# Tuning an antibody Fv against a HicB-like antitoxin

The target was a HicB-like antitoxin domain-containing protein: MEETYRFSAVVQKEGKWYVSWCPELDIASQGETIEEAIENLKEALELYLEDEDAQIPAAGQVFTTTVEVSSHAKTSHPVSS

The starting Fv, with its heavy (HC) and light (LC) chains each numbered sequentially: VH: QVQLVQSGAEVKKPGSSVKVSCKASGGTSNRNVISWVRQAPGQGLEWMGWIIVTKGKTNYAQKFQGRVIITADESSNTAYMELNSLKSEDTAVYYCAKLKVEPNPEERGARAELFDIWGQGTMVTVSS VL: DIVLTQTPLSLPVSLGDQASISCRSSQSLLLGGGSYQLHWYLQKPGQSPKLLIYKVSNRFSGVPDRFSGSGSGTDFTLKISRVEAEDLGVYFCSQTLNPKSFTFGAGTKLELK

The predicted pose of the binder on its target:
């Protein structure tokens, strides 16, 4: 019987790449677009899960939020990509 | 431990097709990701694609897209690689290999995709 | 595709020598600030390839500690501290940065003088 697993995917731009990361399994991939990075991560996860020794963490163990911190103002420059 | 046993050598004419089999045996599971890699005489290794045997999902190297068809029979735990429109440049040993993602808890961010178990290879000769 | 360039293509040695094999990538193999997706395989004469080292420096199960890997960015090295007869064969570097596009170097043949 085939099961569907749900994992978190976090995407961050790093230079010309978008890096995708699955916190539950600590698996990453990348792509030239967000959609490609997620697709590649999904495939890496599928390959991992075909291993009989694969360890699958309990559901619901990843939570995301934002935090606000104060610092002296920094100048940022827009990045053209 | 899983062993990969491939079909025997083949001699083919240009323009024809070849289908090589790879049977996983000696293990207790039908869960395999089978990759195909070829090696021309005296040359290096060239990845062709993989299949998730239980799902039939494939991915092909760009060079072979449109000429290679990778299939599987889950009930016999056998993968197949069919290469069409053969040319003399396709003369090579064709290997199947099990693809595994190896965990590395000391390095954050990725697990390595590895070919940890290889079949014995199948020589395919394309000549007129 | 990511091109891997190995040097030298042939490396004649005597048993007991140190050996060093280079692999250079056409682009960085670093995945997400984490690990370099560069691996090493050995193909002994008449045999299928076998995994030696993954992610630059991790020895696969059963690989002797005389094998070591190092490198970063685009430049990687496999070293053998004392070559034994069983180490002869062709060494390939391999990259898996994109799981849809695996590539190999052309190989380095380690052979007796």
């Amino acid at each position: 019987m085939e099961e569907t697993y749900r994992f978190s995917a976090v995407v961050q731009k790093e230079g010309k790449w978008y890096v995708s990361w699955c916190p539950e399994l600590d698996i990453a991939s990348q792509g030239e677009t967000i959609e490609e990075a997620i697709e590649n991560l999904k495939e890496a996860l599928e390959l991992y899960l075909e291993d009989e020794d694969a360890q699958i963490p309990a559901a619901g163990q990843v939570f995301t939020t934002t935090v606000e911190v104060s610092s002296h103002a920094k100048t940022s420059h827009p990045v053209s990509s | 431990q899983v062993q990969l046993v491939q079909s025997g050598a083949e001699v083919k004419k240009p323009g024809s097709s070849v289908k090589v089999s790879c049977k996983a045996s000696g293990g207790t599971s039908n869960r395999n990701v089978i990759s195909w890699v070829r090696q021309a005489p005296g040359q290096g290794l060239e990845w062709m694609g993989w299949i998730i045997v239980t799902k039939g999902k494939t991915n092909y190297a760009q060079k072979f897209q449109g000429r290679v068809i990778i299939t599987a029979d889950e009930s016999s735990n056998t993968a197949y690689m069919e290469l069409n429109s053969l040319k003399s440049e396709d003369t090579a040993v064709y290997y199947c290999a099990k693809l595994k993602v190896e965990p590395n808890p000391e390095e954050r961010g990725a697990r390595a995709e590895l070919f940890d178990i290889w079949g014995q290879g199948t020589m395919v000769t394309v000549s007129s | 595709d990511i091109v891997l360039t190995q040097t030298p293509l042939s490396l004649p040695v005597s048993l007991g020598d140190q050996a060093s094999i280079s692999c250079r990538s056409s682009q960085s193999l670093l995945l997400g600030g984490g690990s370099y997706q560069l691996h090493w395989y050995l193909q002994k004469p008449g045999q299928s390839p076998k995994l030696l080292i993954y992610k630059v420096s991790n020895r696969f199960s059963g690989v002797p500690d005389r094998f070591s890997g190092s490198g970063s960015g685009t430049d990687f090295t496999l070293k053998i501290s004392r070559v034994e007869a069983e180490d002869l064969g062709v060494y390939f570097c391999s990259q898996t940065l994109n799981p849809k596009s695996f590539t190999f170097g052309a190989g380095t043949k380690l052979e007796l003088k």

All structures and binding changes here were predicted by computer, not measured.

## The light chain loops and their neighbors

The first mutant combined LC p.Gly33Lys + LC p.Leu97Ile, in CDR-L1 and CDR-L3. Neither old residue had assignable contacts, as the starting design lacked a reliable pose. Put simply, the pair was predicted to leave binding about as before. The pose remained uncertain, and the start stayed the incumbent.

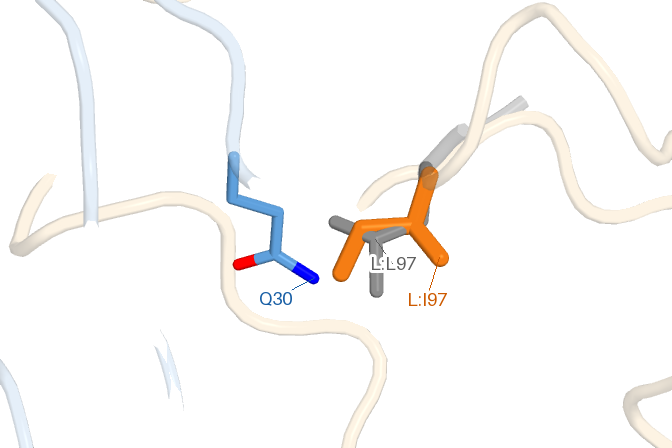
LC p.Leu97Ile near target Gln30, with old side chains gray, new ones orange and target residues blue. The close-ups each come from a single predicted structure, whose polar contacts are dashed; the text follows the consensus of the predictions, so the two can differ.

HC p.Lys57Arg + LC p.Leu30Val changed CDR-H2 and CDR-L1, again without known contacts. The takeaway was that predicted binding held roughly steady. Neither conservative substitution was kept, and no clear pose emerged.

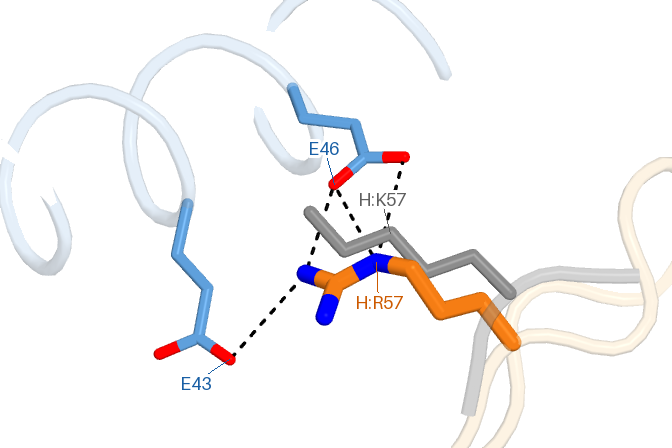
HC p.Lys57Arg near target Glu43 and Glu46.

HC p.Ala110Pro + LC p.Leu97Ile altered two unplaced residues in CDR-H3 and CDR-L3. The modelled interface was plausibly more stable, and this became the incumbent. HC Pro110 rested on target Ala28 and LC Ile97 on target Gln30, both strand residues. Proline may have stiffened its loop, though neither substitution was tested alone.

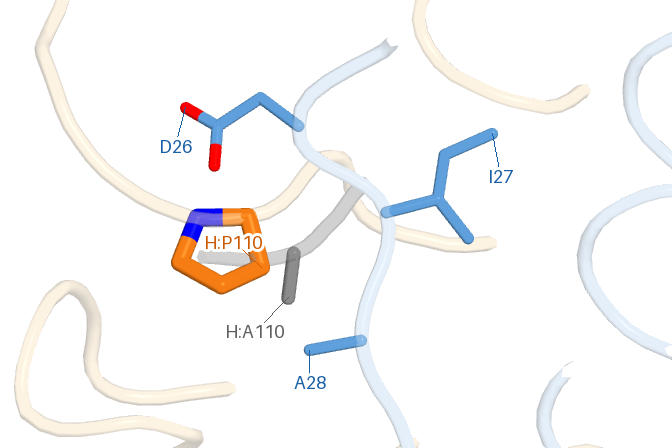
HC p.Ala110Pro beside target Asp26, Ile27 and Ala28.

Next came HC p.Lys57Arg + LC p.Leu31Thr. HC Lys57 formed salt bridges with target Glu43 and Glu46, while LC Leu31 lay against target Ala28 and Ser29. The pair seemed to hurt predicted binding, and the pose became unreliable. Arginine preserved the charge, so its shape or threonine's smaller nonpolar surface may have mattered.

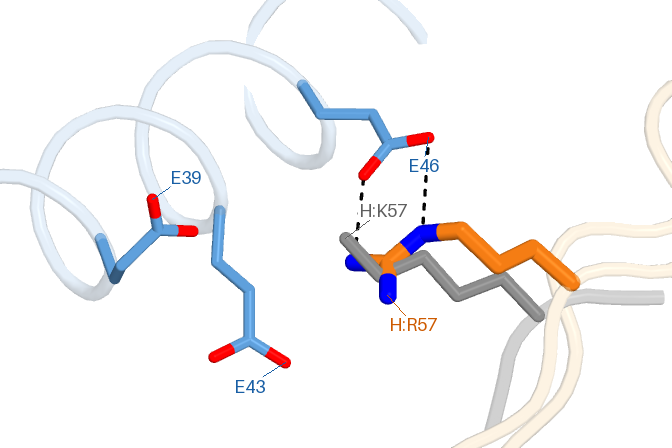
HC p.Lys57Arg near target Glu39, Glu43 and Glu46.

In HC p.Val53Thr + LC p.Asn98Thr, the CDR-H2 valine had no consistent partner and the CDR-L3 asparagine touched target Asn40. The complex was predicted to bind more tightly than the incumbent, and both substitutions were kept. LC Thr98 met target Gln30, while HC Thr53 remained unengaged. HC Ser29 gained a backbone hydrogen bond to target Glu52, and HC Lys55 a salt bridge to target Glu46, suggesting a broader resettling.

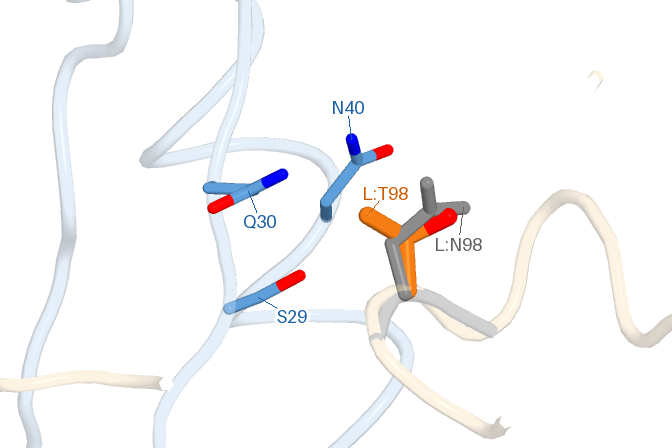
LC p.Asn98Thr near target Ser29, Gln30 and Asn40.

## CDR-H3 and the target's strands

HC p.Gly109Met + LC p.Gly32Asn replaced glycines that grazed the target, the first at Asp26 and the second at Glu14 and Val19. Put simply, the mutant was expected to stick far less tightly. No dependable pose survived, perhaps because one loop needed glycine's flexibility.

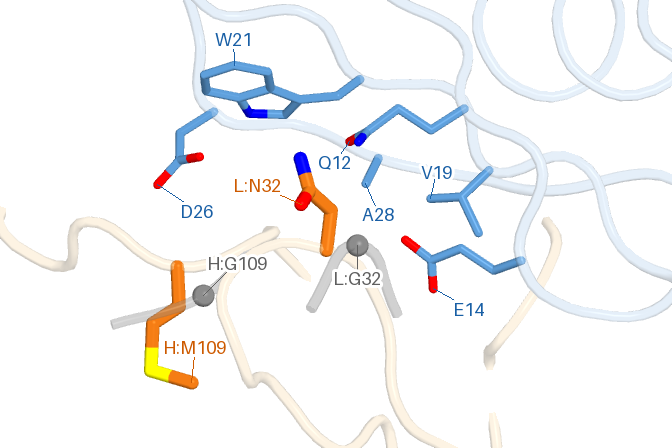
HC p.Gly109Met + LC p.Gly32Asn near target Glu14, Val19 and Asp26.

HC p.Pro110Gly + LC p.Lys100Gln changed the proline on target Ala28 and the CDR-L3 lysine paired with target Glu39 and Glu43. Here, predicted binding deteriorated sharply, and the pose dissolved. Loosening CDR-H3, removing a charge facing the acidic helix, or both could have been responsible.

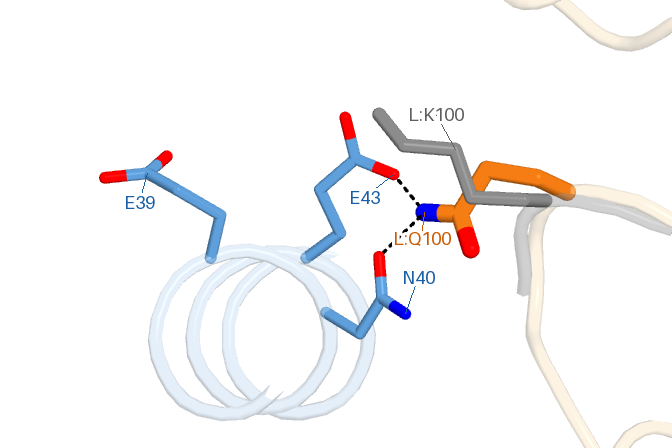
LC p.Lys100Gln near target Glu39, Asn40 and Glu43.

HC p.Gly109Tyr + HC p.Glu113Gln involved only faint contacts, from the glycine to target Asp26 and the glutamate to target Ala44 and Leu47. The modelled interface was plausibly less stable. HC Tyr109 reached target Trp21 and Asp26, while HC Gln113 only brushed target Ala44. The added contact did not explain the decline.

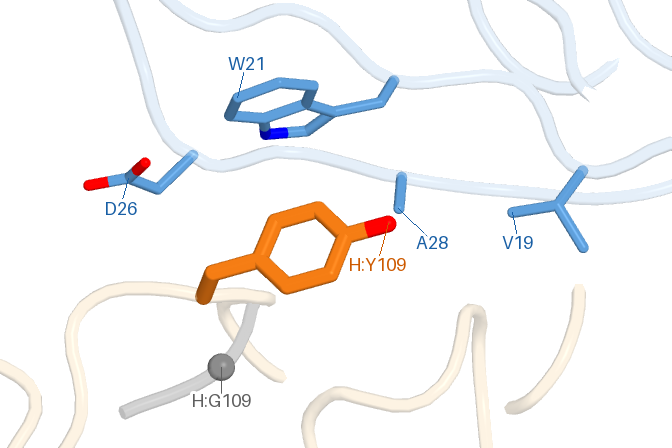
HC p.Gly109Tyr near target Trp21 and Asp26.

## Between the target's helix and strands

HC p.Trp50His + LC p.Ile97Asp replaced the CDR-H2 tryptophan against target Leu47 and the isoleucine against target Gln30. The pair seemed to hurt predicted binding badly, leaving no trustworthy pose. Both substitutions shed hydrophobic surface, and aspartate may also have been repelled by this acidic target.

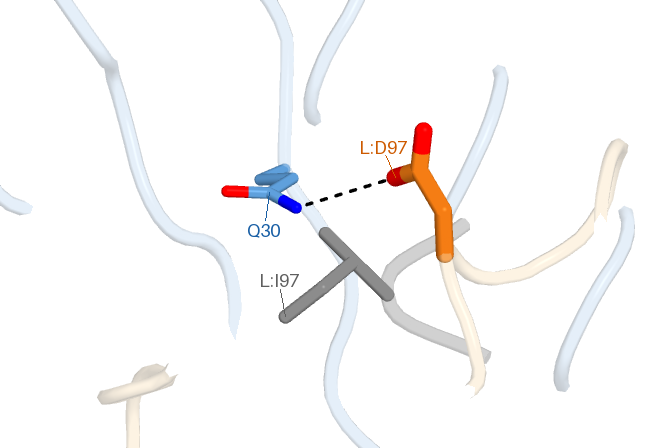
LC p.Ile97Asp near target Gln30.

LC p.Gln27Glu + LC p.Leu31Asn changed CDR-L1, where the glutamine touched target Trp17 and the leucine covered target Ala28 and Ser29. The complex was predicted to bind less tightly than the incumbent. LC Glu27 gained a salt bridge to target Lys16, but LC Asn31 retained only target Ala28, and HC Ser29 lost its hydrogen bonds to target Glu52. Those losses may have outweighed the bridge.

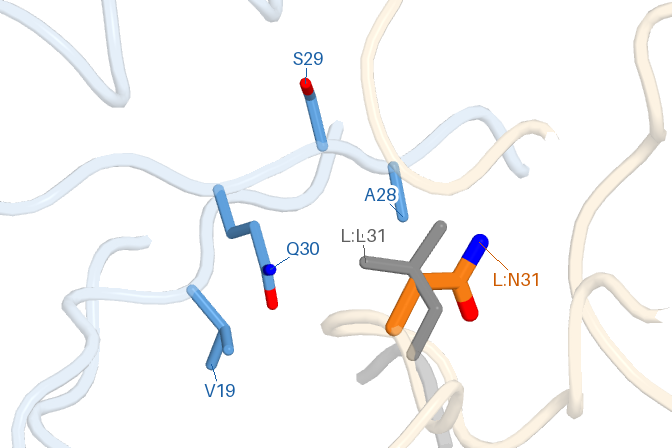
LC p.Leu31Asn near target Ala28, Ser29 and Gln30.

HC p.Val33Gly + LC p.Gln27Glu paired the same glutamine substitution with removal of a CDR-H1 side chain contacting target Leu47 and Glu50. Put simply, the expected grip weakened. The bridge to target Lys16 returned, but LC Glu27 left target Trp17 and HC Gly33 only skimmed target Glu50. Despite new CDR-H2 contacts, the lost packing probably cost more.

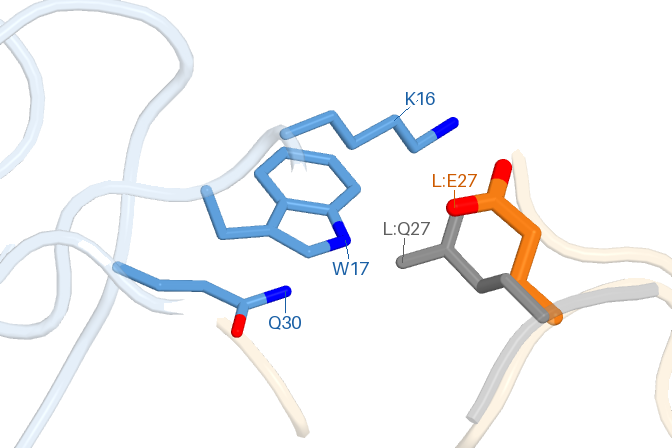
LC p.Gln27Glu near target Lys16 and Trp17.

HC p.Ile52Asn + HC p.Gly109Pro altered the CDR-H2 isoleucine nestled against target Glu46, Leu47 and Glu50, and the glycine near target Asp26. The takeaway was a steep drop in predicted binding, with no credible pose. Asparagine may have covered the helix poorly, or proline may have distorted CDR-H3.

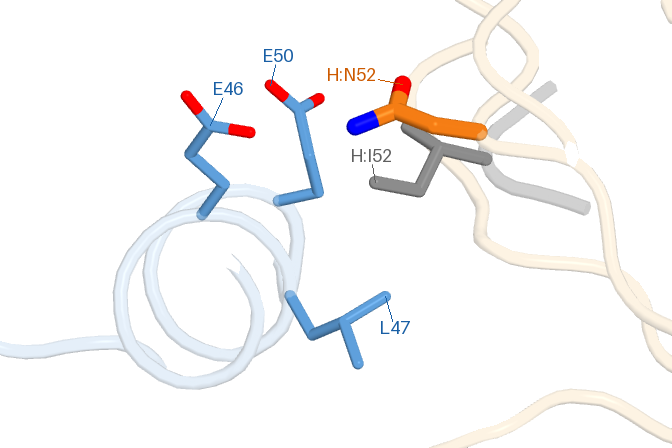
HC p.Ile52Asn near target Glu46, Leu47 and Glu50.

## Around target Leu47 and the strand edge

HC p.Arg111Lys + HC p.Glu113Ile returned to CDR-H3. The arginine hydrogen-bonded to the backbones of target Leu25 and Asp26 and touched target Ile27 and Tyr48, while the glutamate grazed target Ala44 and Leu47. The modelled interface was plausibly more stable, making this the incumbent. HC Lys111 preserved arginine's contacts, HC Ile113 settled against target Leu47, and HC Val101 reached target Ile27. Trading an acid for a hydrophobe likely suited this patch, though that substitution was not isolated.

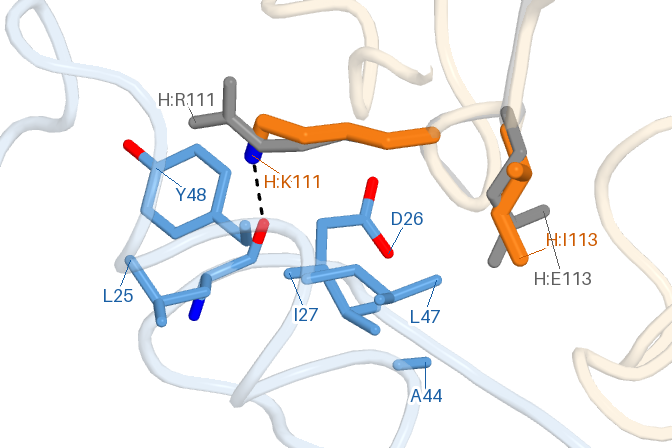
HC p.Arg111Lys + HC p.Glu113Ile near target Asp26, Ile27, Leu47 and Tyr48.

In LC p.Leu31Tyr + LC p.Lys100Arg, the leucine had spanned target Ala28 to Gln30 and the lysine had paired with target Glu43. These substitutions seemed to hurt predicted binding. LC Arg100 kept the salt bridge and hydrogen-bonded to target Asn40, but LC Tyr31 lost target Gln30 and HC Ile113 lost target Leu47. The bulkier side chains may have shifted the fit.

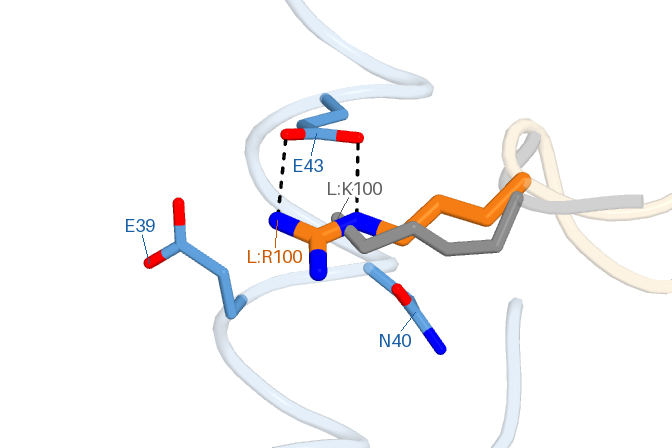
LC p.Lys100Arg near target Glu39, Asn40 and Glu43.

HC p.Val33Ala + HC p.Leu99Ile changed the valine against target Leu47 and Glu50 and a CDR-H3 leucine that only brushed target Leu47. The complex was predicted to bind more tightly than the incumbent and replaced it. HC Ile99 now engaged target Leu47, while HC Ala33 retained target Glu50. That glutamate lost a salt bridge to HC Arg31 but gained hydrogen bonds from HC Thr53 and Thr54. Unlike the earlier glycine, alanine kept some packing, and isoleucine may have covered what valine had vacated.

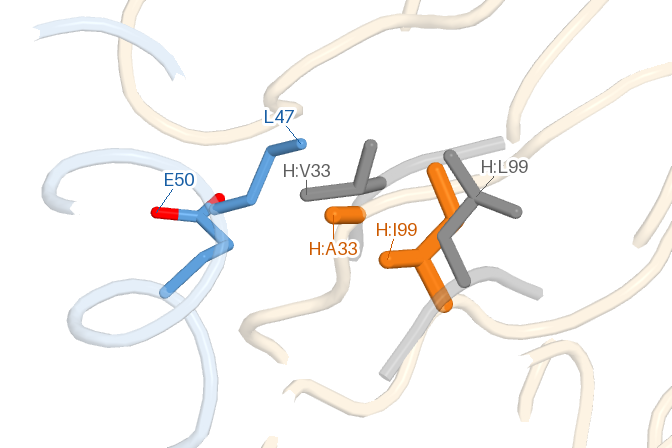
HC p.Val33Ala + HC p.Leu99Ile near target Leu47 and Glu50.

HC p.Lys55Leu + LC p.Gly32Leu replaced the lysine bridging to target Glu46 and the glycine skimming target Val19. Put simply, the mutant was expected to stick about as before, and the incumbent stayed. HC Leu55 still touched target Glu46, and LC Leu32 reached target Val19, Trp21 and Ala28. New packing may have offset the lost salt bridge.

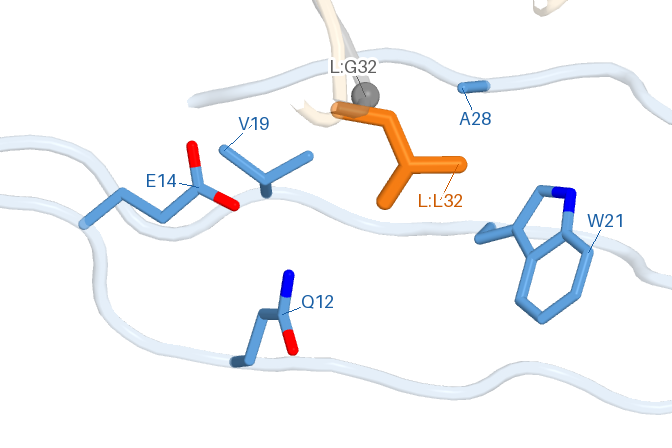
LC p.Gly32Leu near target Val19, Trp21 and Ala28.

HC p.Lys111Pro + HC p.Ile113Leu changed the lysine bonded to target Leu25 and Asp26 and the isoleucine on target Leu47. Predicted binding deteriorated greatly. HC Pro111 kept only target Ile27, HC Leu113 scarcely reached target Leu47, and contacts with target Glu50 and Glu52 fell away. Proline lacks a backbone NH, which probably helped break the pairing with the strand.

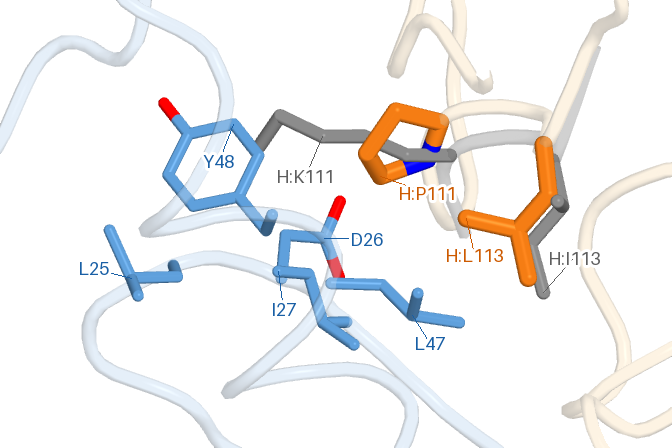
HC p.Lys111Pro + HC p.Ile113Leu near target Leu25, Asp26 and Leu47.

HC p.Lys111Val + LC p.Gly33Pro altered that same lysine and a glycine lightly touching target Glu14. The modelled interface was plausibly less stable. HC Val111 kept the backbone bond to target Asp26 and contact with target Ile27 but lost target Leu25 and Tyr48, while LC Pro33 had no steady partner. Valine was probably too short to stand in for lysine.

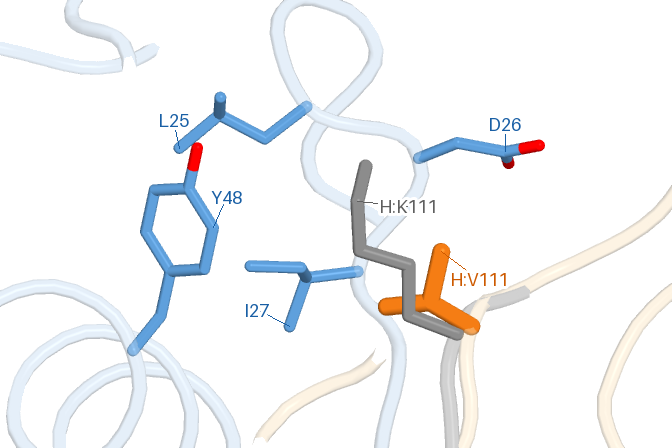
HC p.Lys111Val near target Leu25, Asp26, Ile27 and Tyr48.

## What the target wants

The best design carried HC p.Val33Ala + p.Val53Thr + p.Leu99Ile + p.Ala110Pro + p.Arg111Lys + p.Glu113Ile and LC p.Leu97Ile + p.Asn98Thr. Its predicted binding was far better than the start's, with moderate confidence in the interface.

Its sequence was: VH: QVQLVQSGAEVKKPGSSVKVSCKASGGTSNRNAISWVRQAPGQGLEWMGWIITTKGKTNYAQKFQGRVIITADESSNTAYMELNSLKSEDTAVYYCAKIKVEPNPEERGPKAILFDIWGQGTMVTVSS VL: DIVLTQTPLSLPVSLGDQASISCRSSQSLLLGGGSYQLHWYLQKPGQSPKLLIYKVSNRFSGVPDRFSGSGSGTDFTLKISRVEAEDLGVYFCSQTITPKSFTFGAGTKLELK

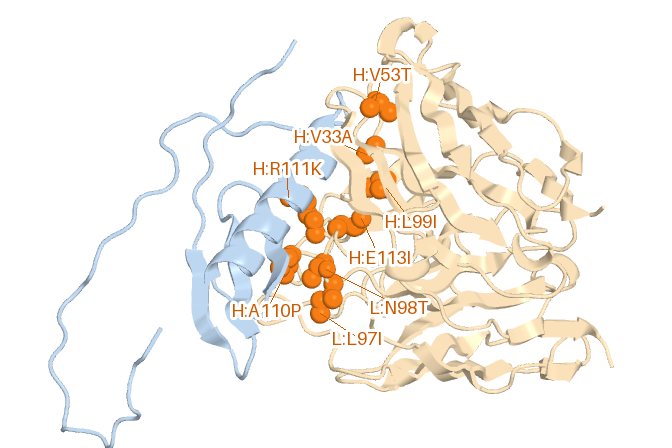
The final complex, with the target pale blue, the binder pale orange and changed side chains as orange spheres.

The predictions favored hydrophobic cover for target Leu47, from HC Trp50, Ile52, Ile99, Val101 and Ile113. Around it, they favored positive charges facing the target's acids: LC Lys100 at Glu39 and Glu43, HC Lys57 at Glu43 and Glu46, and HC Lys98 and Lys100 at Asp51. Target Glu50 suited hydrogen bonds from HC Thr53 and Thr54, with a small alanine at HC 33.

Along the target's strand, the predictions favored glycine at HC 109, proline at HC 110, and a long, basic residue with a free backbone NH at HC 111. LC Leu31, Ile97 and Thr98 covered the stretch from target Ala28 to Gln30.

Since substitutions came in pairs, individual blame remained uncertain. Still, the predictions argued against making the hydrophobic contacts polar, adding acids to the light chain loops, or replacing HC Gly109 or LC Leu31, even when a new contact appeared in exchange.